# Mutating a minibinder against a plant translation initiation factor domain

The target is a flowering-plant (Mesangiospermae) protein containing a translation initiation factor beta propeller-like domain, possibly shown only in part: MVTCSSLKPGNPSDHRVVLNIFDVRTEKVMRDFKGSADEFAIGGTGGVSGVSWPVFRWSGGKEDKYFARLGKNVISVYETETFSLIDKKSIKVESVMDFSWSPTDPILALFVPELGGGNQPARVSLVQIPGKEELRQKNLFSVGDCEMYWQSNGDYLAVKVDRYTKTKKNTHWIRAFPHKGEGHPY

The starting binder has 67 residues: MSRDELPVELSAEDVDGRPVHRVTIRFGRLSSGRLFQVQLTVESDDERFIRRVARNIIRDARRRLFS

Computed backbone of the complex, before any changes:
């Protein structure tokens, strides 16, 4: 799934977002986030695909140790135990459109769409959490849309892409990468 | 309702002569023995925007249930 920036606030429309995390048993609000739809990367205008559910995802693996939120040009990653932003700093990723957690390790796959009319190809990157180190990157040429799918054991990421010319669009599957190195066959 | 269905609530309210449209979703998450509920609300005076957001949320929730 490809995500896009939301509409900017303008005349006269005001698109506002509130996201709360609530502990069901204690009825306590553990964290809330407020802002414009644009800041949450929600929605689109005209022919642009809207950002949709979820802009907010818990990590895979044991204990759901992290959760992440998509924003405009950023991914914000939080520690679940404290509800605090890791390093008090978001990951800046210009034009990031979507992300997906590995099911087994604290690794984010990020999708950045093609930019500059093709001068900057689309890409998928793997980022290790909490250190925020980029582990791998793969360029995707002539790609309009991308949906990211992890193998359930976490050994590789596959992407479903739509490639197109001026007149045609074809859907392809690309095995983006193994991230665990030599230890597995795919 | 089954757990793989995401409740999406649409509402409208007249505030000082202006319509305010909302989409709200709620989902639960169990983490380390604690149950959290996440609630996302998007509101706007633009009904078409809210309906588009709602459609996108539903579509992505269905995709996620099958991945």

The binder's third strand pairs with the target along target residues 16 to 24. Beside this seam, binder side chains meet a hydrophobic surface that includes the target's Leu19, Ile21, Phe56 and Trp58, while the binder's helix lies against the target's His15 and Trp53. Nothing here was measured; all structures and effects on binding are computed. Mutations always refer to the binder.

## 1. Gln37Leu + Asp60Glu

The binder's Gln37 pairs through its backbone with target Phe22, while its Asp60 rests on target Trp53 and hydrogen-bonds to that residue's backbone. The modelled interface after these mutations is plausibly as stable as before.

Leu37 keeps the strand pairing, which needs only main-chain atoms. Glu60 loses the hydrogen bond and only grazes the tryptophan, at no evident net cost. The starting design remains the running best.

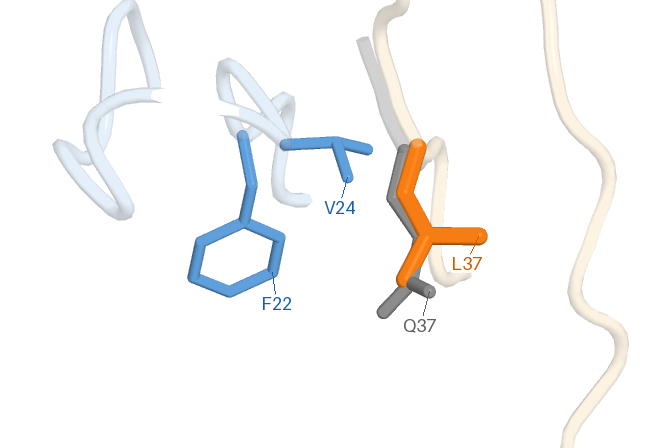
Gln37Leu near target Phe22 and Val24, with the old side chain gray, the new one orange and target residues blue. Throughout, dashed lines are the polar contacts of just the one model drawn; the text follows the consensus of the predictions, so the two can differ.

## 2. Arg18Gln + Ser32Tyr

The binder's Arg18 has no lasting target contact, and its loop residue Ser32 hydrogen-bonds to target Glu63. This form is predicted to grip the target just as tightly.

Gln18 brushes target Pro9, and Tyr32 lies against target Glu63, Lys65, Thr80 and Glu81. Such a polar surface probably offers an aromatic ring little reward. Neither mutation is kept.

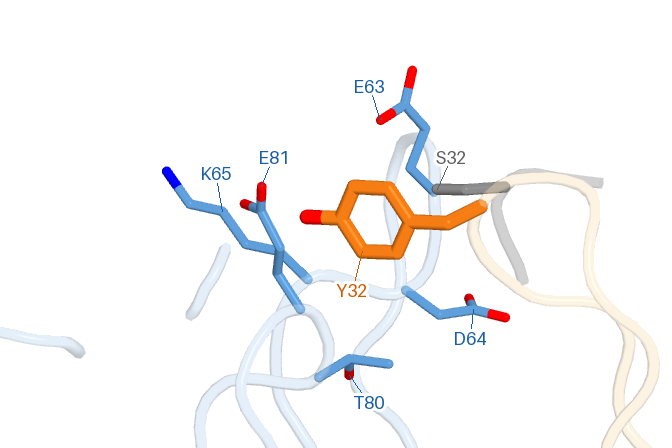
Ser32Tyr with target Glu63, Asp64, Lys65, Thr80 and Glu81.

## 3. Ile25Leu + Ser31Val + Ile57Leu

The binder's Ile25, in the second strand, and Ile57, in the helix, both touch target Trp53. Its Ser31 hydrogen-bonds to the backbone of target Glu63. Following these mutations, the complex shows improved predicted binding.

Both leucines still meet Trp53, while Val31 trades the hydrogen bond for packing on target Trp58 and Asp64. Valine suits a strand and may extend the hydrophobic contact, though the leucines could matter as much. This mutant becomes the running best.

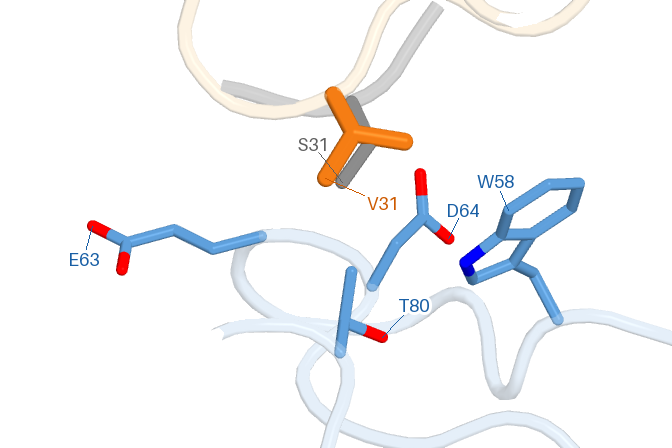
Ser31Val with target Trp58, Glu63, Asp64 and Thr80.

## 4. Phe36Tyr + Arg52Gln + Asn56Phe

The binder's Phe36 sits among target Ile21, Asp23, Met30, Trp58 and Phe83. In its helix, Arg52 has no stable partner and Asn56 touches target Val51. Compared with the running best, this mutant shows no change in predicted affinity.

Tyr36 keeps the same neighbours, so the pocket seems to accept either ring. Gln52 skims target Gly50 and Phe56 reaches target Trp53, but the salt bridge from binder Arg34 to target Asp23 disappears. The mutations are dropped.

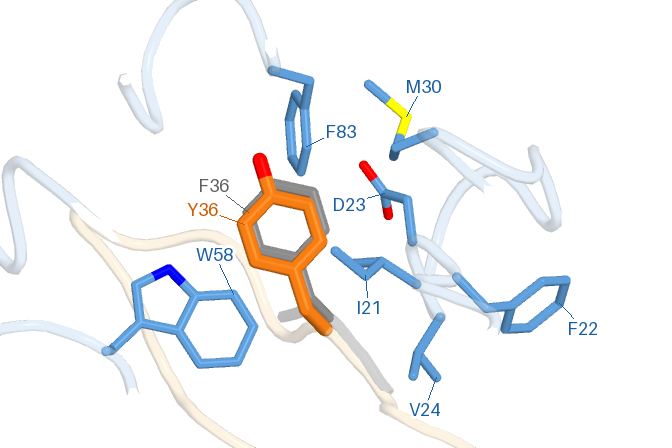
Phe36Tyr among target Ile21, Phe22, Asp23, Val24, Met30, Trp58 and Phe83.

## 5. Arg29Asp + Phe49Arg

The binder's Arg29 lies on target Trp58 and forms a salt bridge with target Asp64. Its helix residue Phe49 nestles against target His15, Ala37, Ile42 and Gly43. With these mutations, the binder is predicted to rank far below the running best.

Asp29 still touches the tryptophan but replaces the salt bridge with an acid near an acid. Arg49 retains only His15, and binder Ser44 loses its hold on that histidine. Either lost charge pairing or lost aromatic packing could be responsible, and both mutations are discarded.

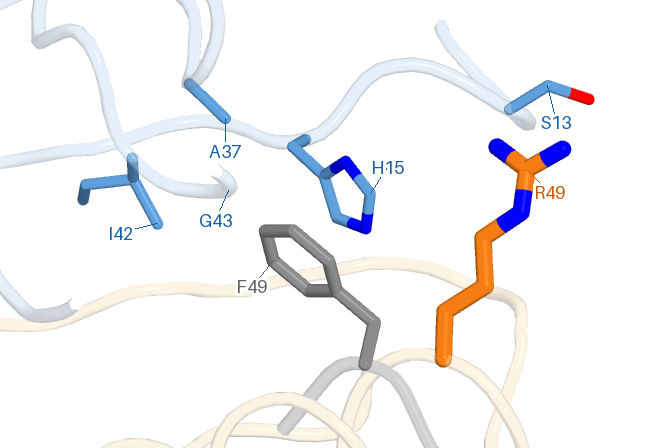
Phe49Arg with target Ser13, His15, Ala37, Ile42 and Gly43.

## 6. Val31His + Val38Leu + Phe49Asp

The binder's Val31 touches target Trp58 and Asp64, its Val38 touches target Phe56 and Trp58, and its Phe49 occupies the patch beside target His15. Together, these mutations sharply lower predicted affinity.

The binder shifts on the target. His31 moves off Trp58 toward target Glu63 and Thr80, Leu38 additionally reaches target Leu19 and Ile21, and binder Phe36 loses Trp58. Asp49 hydrogen-bonds to His15 but abandons the rest of its patch. A charge at 49 is common to this mutant and the previous one, which makes it a suspect, though the bulkier residues at 31 and 38 may also displace the sheet. None is kept.

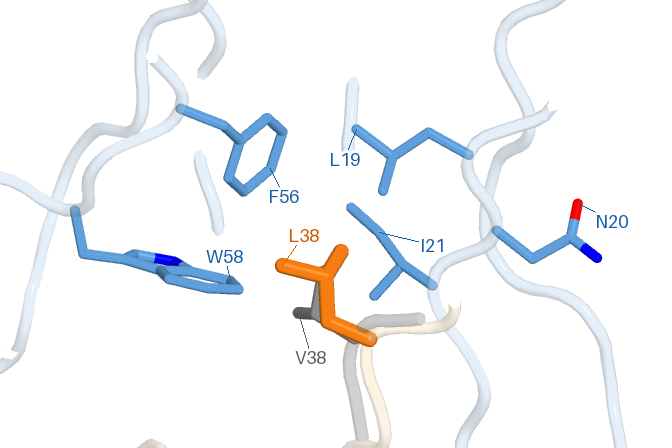
Val38Leu with target Leu19, Asn20, Ile21, Phe56 and Trp58.

## 7. Thr41Ile + Glu43Ser

The binder's Thr41 and Glu43 make backbone hydrogen bonds with target Val18 and Arg16, respectively. The mutated interface is predicted to be about as stable as before.

The pairing survives at both positions, and binder Gln39 gains a hydrogen bond to target Asn20. These side chains probably contribute little. The running best stands.

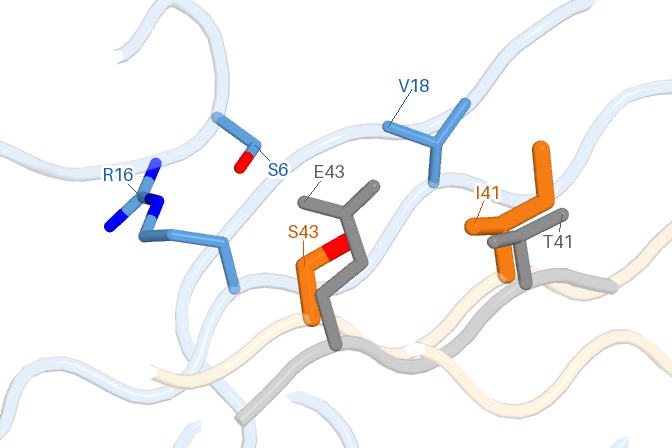
Glu43Ser and Thr41Ile with target Ser6, Arg16 and Val18.

## 8. Asp60Glu + Leu65Pro

In the running best, Asp60 touches target Trp53 and forms a salt bridge with target Arg57, while Leu65, in the binder's tail, has no persistent contact. This form is predicted to grip the target more tightly.

Glu60 keeps the aspartate's interactions. The tail now engages target Arg57: binder Pro65 and Arg64 hydrogen-bond to it through their backbones, and binder Phe66 packs against it. Proline may restrain the tail in a suitable shape. Asp60Glu brought no gain in mutant 1, which points toward the proline, but the background there was different. This mutant becomes the running best.

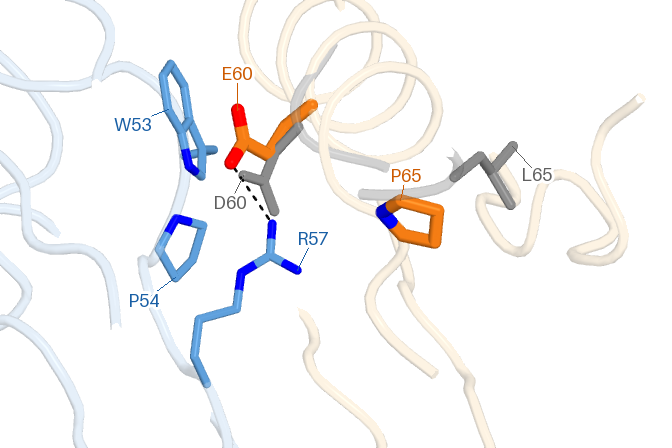
Asp60Glu and Leu65Pro with target Trp53, Pro54 and Arg57.

## 9. Ser32Arg + Thr41Ile

The binder's Ser32 now only grazes target Glu63, and its Thr41 pairs with target Val18. Following these mutations, the complex shows unchanged predicted binding.

Arg32 rests against the glutamate without forming a salt bridge, perhaps because this loop is exposed, and Ile41 preserves the pairing. Neither is carried forward.

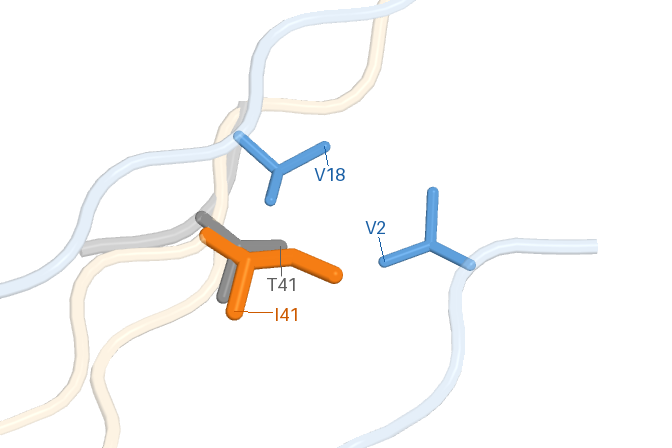
Thr41Ile with target Val2 and Val18.

## 10. Ser32Arg + Gln37Leu

The binder's Ser32 is at the fringe of target Glu63, while its Gln37 both pairs with and packs against target Phe22. Relative to the running best, this mutant shows no change in computed affinity.

Arg32 again leans on Glu63, and Leu37 does what glutamine did. Binder Glu43 gains a salt bridge to target Arg16 while binder Arg63 loses one to target Glu147, changes that may offset each other. The running best is retained.

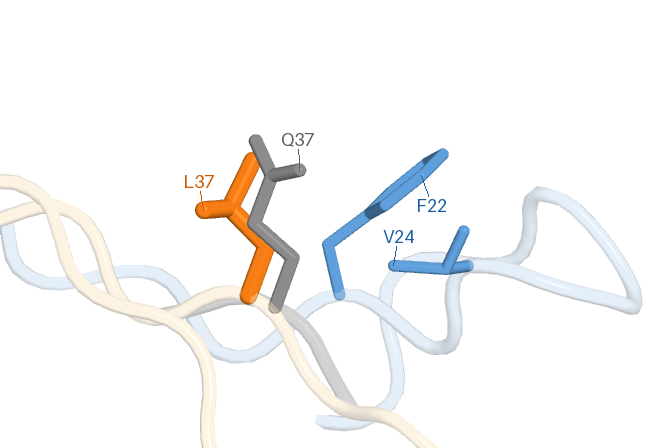
Gln37Leu beside target Phe22 and Val24.

## 11. Asp4Gly + Glu43Ser + Asn56Glu

The binder's Asp4 has no regular target contact, its Glu43 pairs with target Arg16, and its Asn56 touches target Trp53. With these mutations, the binder is expected to rank alongside the running best.

Gly4 stays clear of the target, Ser43 maintains the pairing, and Glu56 touches target Val51 instead. Binder Arg63 gains a hydrogen bond to target Tyr149 without evident benefit. The mutations are set aside.

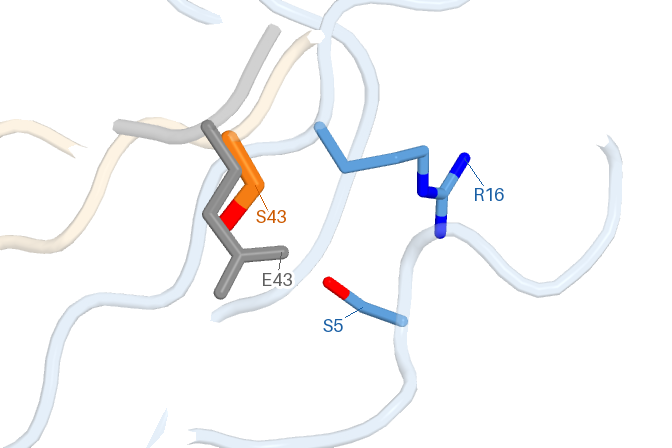
Glu43Ser with target Ser5 and Arg16.

## 12. Leu35His + Asn56Ser

The binder's Leu35 pairs with and packs on target Val24, and its Asn56 lies against target Trp53. These mutations leave predicted affinity unchanged.

His35 keeps both interactions with the valine, suggesting that leucine is not essential there. Ser56 meets target Val51 rather than Trp53. Neither mutation is adopted.

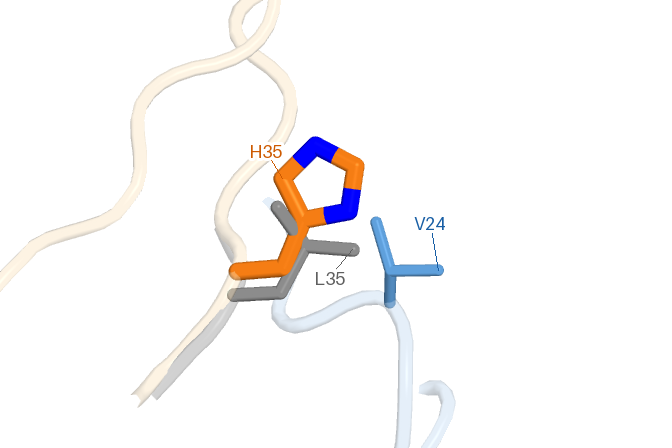
Leu35His beside target Val24.

## 13. Phe27Leu + Ser32Asp + Leu35Gln

The binder's Phe27 packs against target Phe56, its Ser32 brushes target Glu63, and its Leu35 sits on target Val24. The modelled interface after these mutations is plausibly less stable.

Gln35 keeps its contacts, but Leu27 and Asp32 have no lasting ones, and binder Arg64 and Phe66 lose their backbone hydrogen bond and packing with target Arg57. Leucine may be too short to replace the ring, and aspartate may be repelled by target Glu63 and Asp64; this mutant cannot separate the causes. It is discarded.

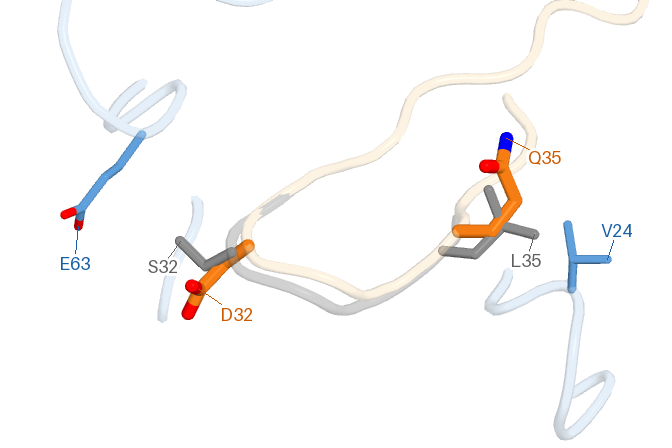
Leu35Gln and Ser32Asp with target Val24 and Glu63.

## 14. Gln37Leu + Thr41Ile + Glu43Ser

These residues of the binder's third strand pair with target Phe22, Val18 and Arg16, respectively. The combined form is predicted to grip the target just as tightly.

All the pairing persists, as does the packing on Phe22, reinforcing the inference that this face of the strand works mainly through its backbone. The running best stays.

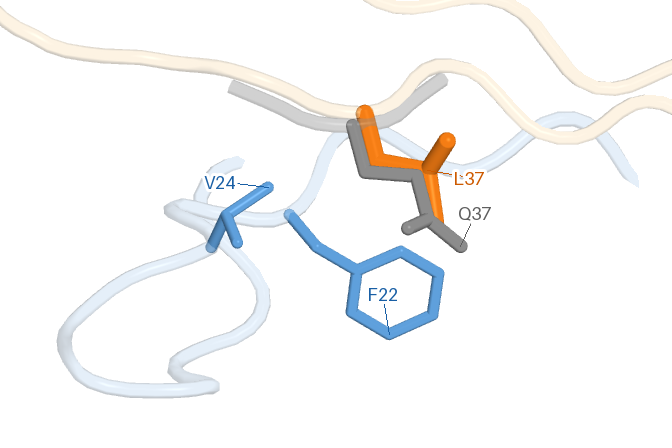
Gln37Leu with target Phe22 and Val24.

## 15. Asn56His + Arg59Gln

In the binder's helix, Asn56 touches target Trp53 and Arg59 forms a salt bridge with target Glu147. Following these mutations, predicted binding is unchanged.

His56 contacts target Val51, Gln59 disengages, and binder Arg63 also loses its bridge to Glu147. These ion pairs are presumably too solvent-exposed to add much. Neither mutation is kept.

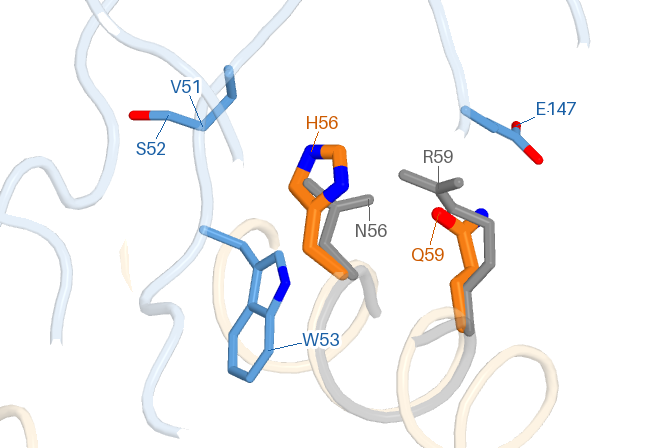
Asn56His and Arg59Gln with target Val51, Ser52, Trp53 and Glu147.

## 16. Gln39Ala + Glu43Arg + Glu60Leu

The binder's Gln39 and Glu43 pair with target Asn20 and Arg16, while its Glu60 touches target Trp53 and bridges to target Arg57. Against the running best, this mutant shows no change in predicted affinity.

The strand pairing withstands both truncation and charge reversal. Leu60 gives up the salt bridge and only skims target Ser52, Trp53, Pro54 and Arg57, so an acid there appears dispensable. These mutations are not retained.

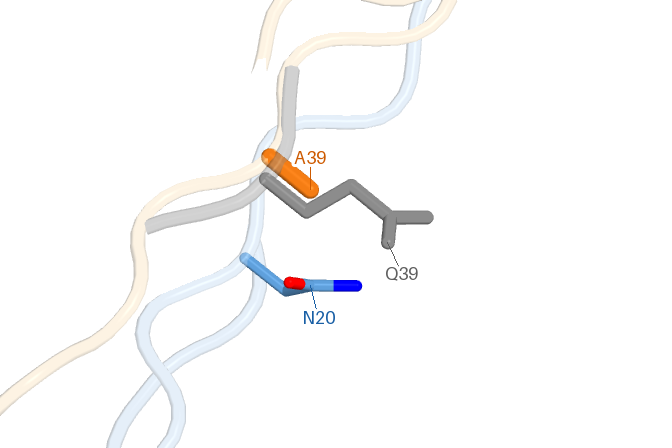
Gln39Ala beside target Asn20.

## What this target wants from a binder

The overall best is mutant 8, carrying Ile25Leu + Ser31Val + Ile57Leu + Asp60Glu + Leu65Pro. It is predicted to bind better than the starting design, with a confidently modelled interface.

Its sequence is: MSRDELPVELSAEDVDGRPVHRVTLRFGRLVSGRLFQVQLTVESDDERFIRRVARNLIREARRRPFS

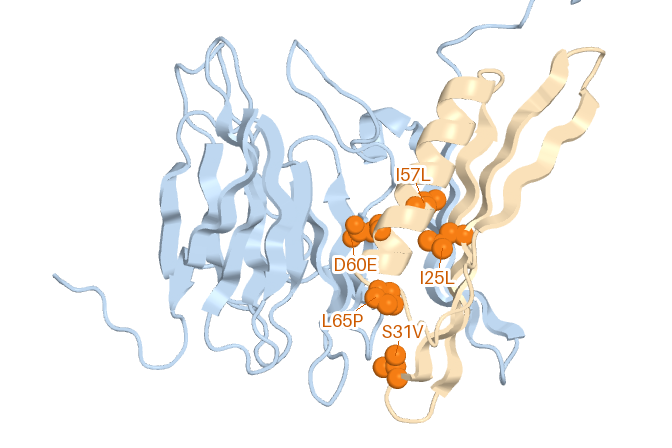
The whole final complex, with the target pale blue, the binder pale orange and side chains that differ from the start as orange spheres.

The predictions favor a binder strand paired along target residues 16 to 24, with considerable freedom in the side chains at binder positions 37, 39, 41 and 43. The hydrophobic contacts look more demanding: an aromatic ring at binder 36 in the pocket by target Ile21 and Met30, phenylalanine at 27 against target Phe56, and compact valines at 31 and 38 against target Trp58, with Arg29 alongside to pair with target Asp64.

In the binder's helix, the predictions favor Phe49 beside target His15 and Leu57 on target Trp53, followed by a tail with Pro65 whose backbone engages target Arg57. Binder positions 56, 59 and 60 tolerate change, as does 32 with tyrosine or arginine.

The changes to avoid are a charge at binder 49, an acid at 29 or 32 near the target's acidic loop, larger residues at 31 and 38, and loss of the ring at 27. Each appears only in combination with other mutations, so these warnings remain inferences.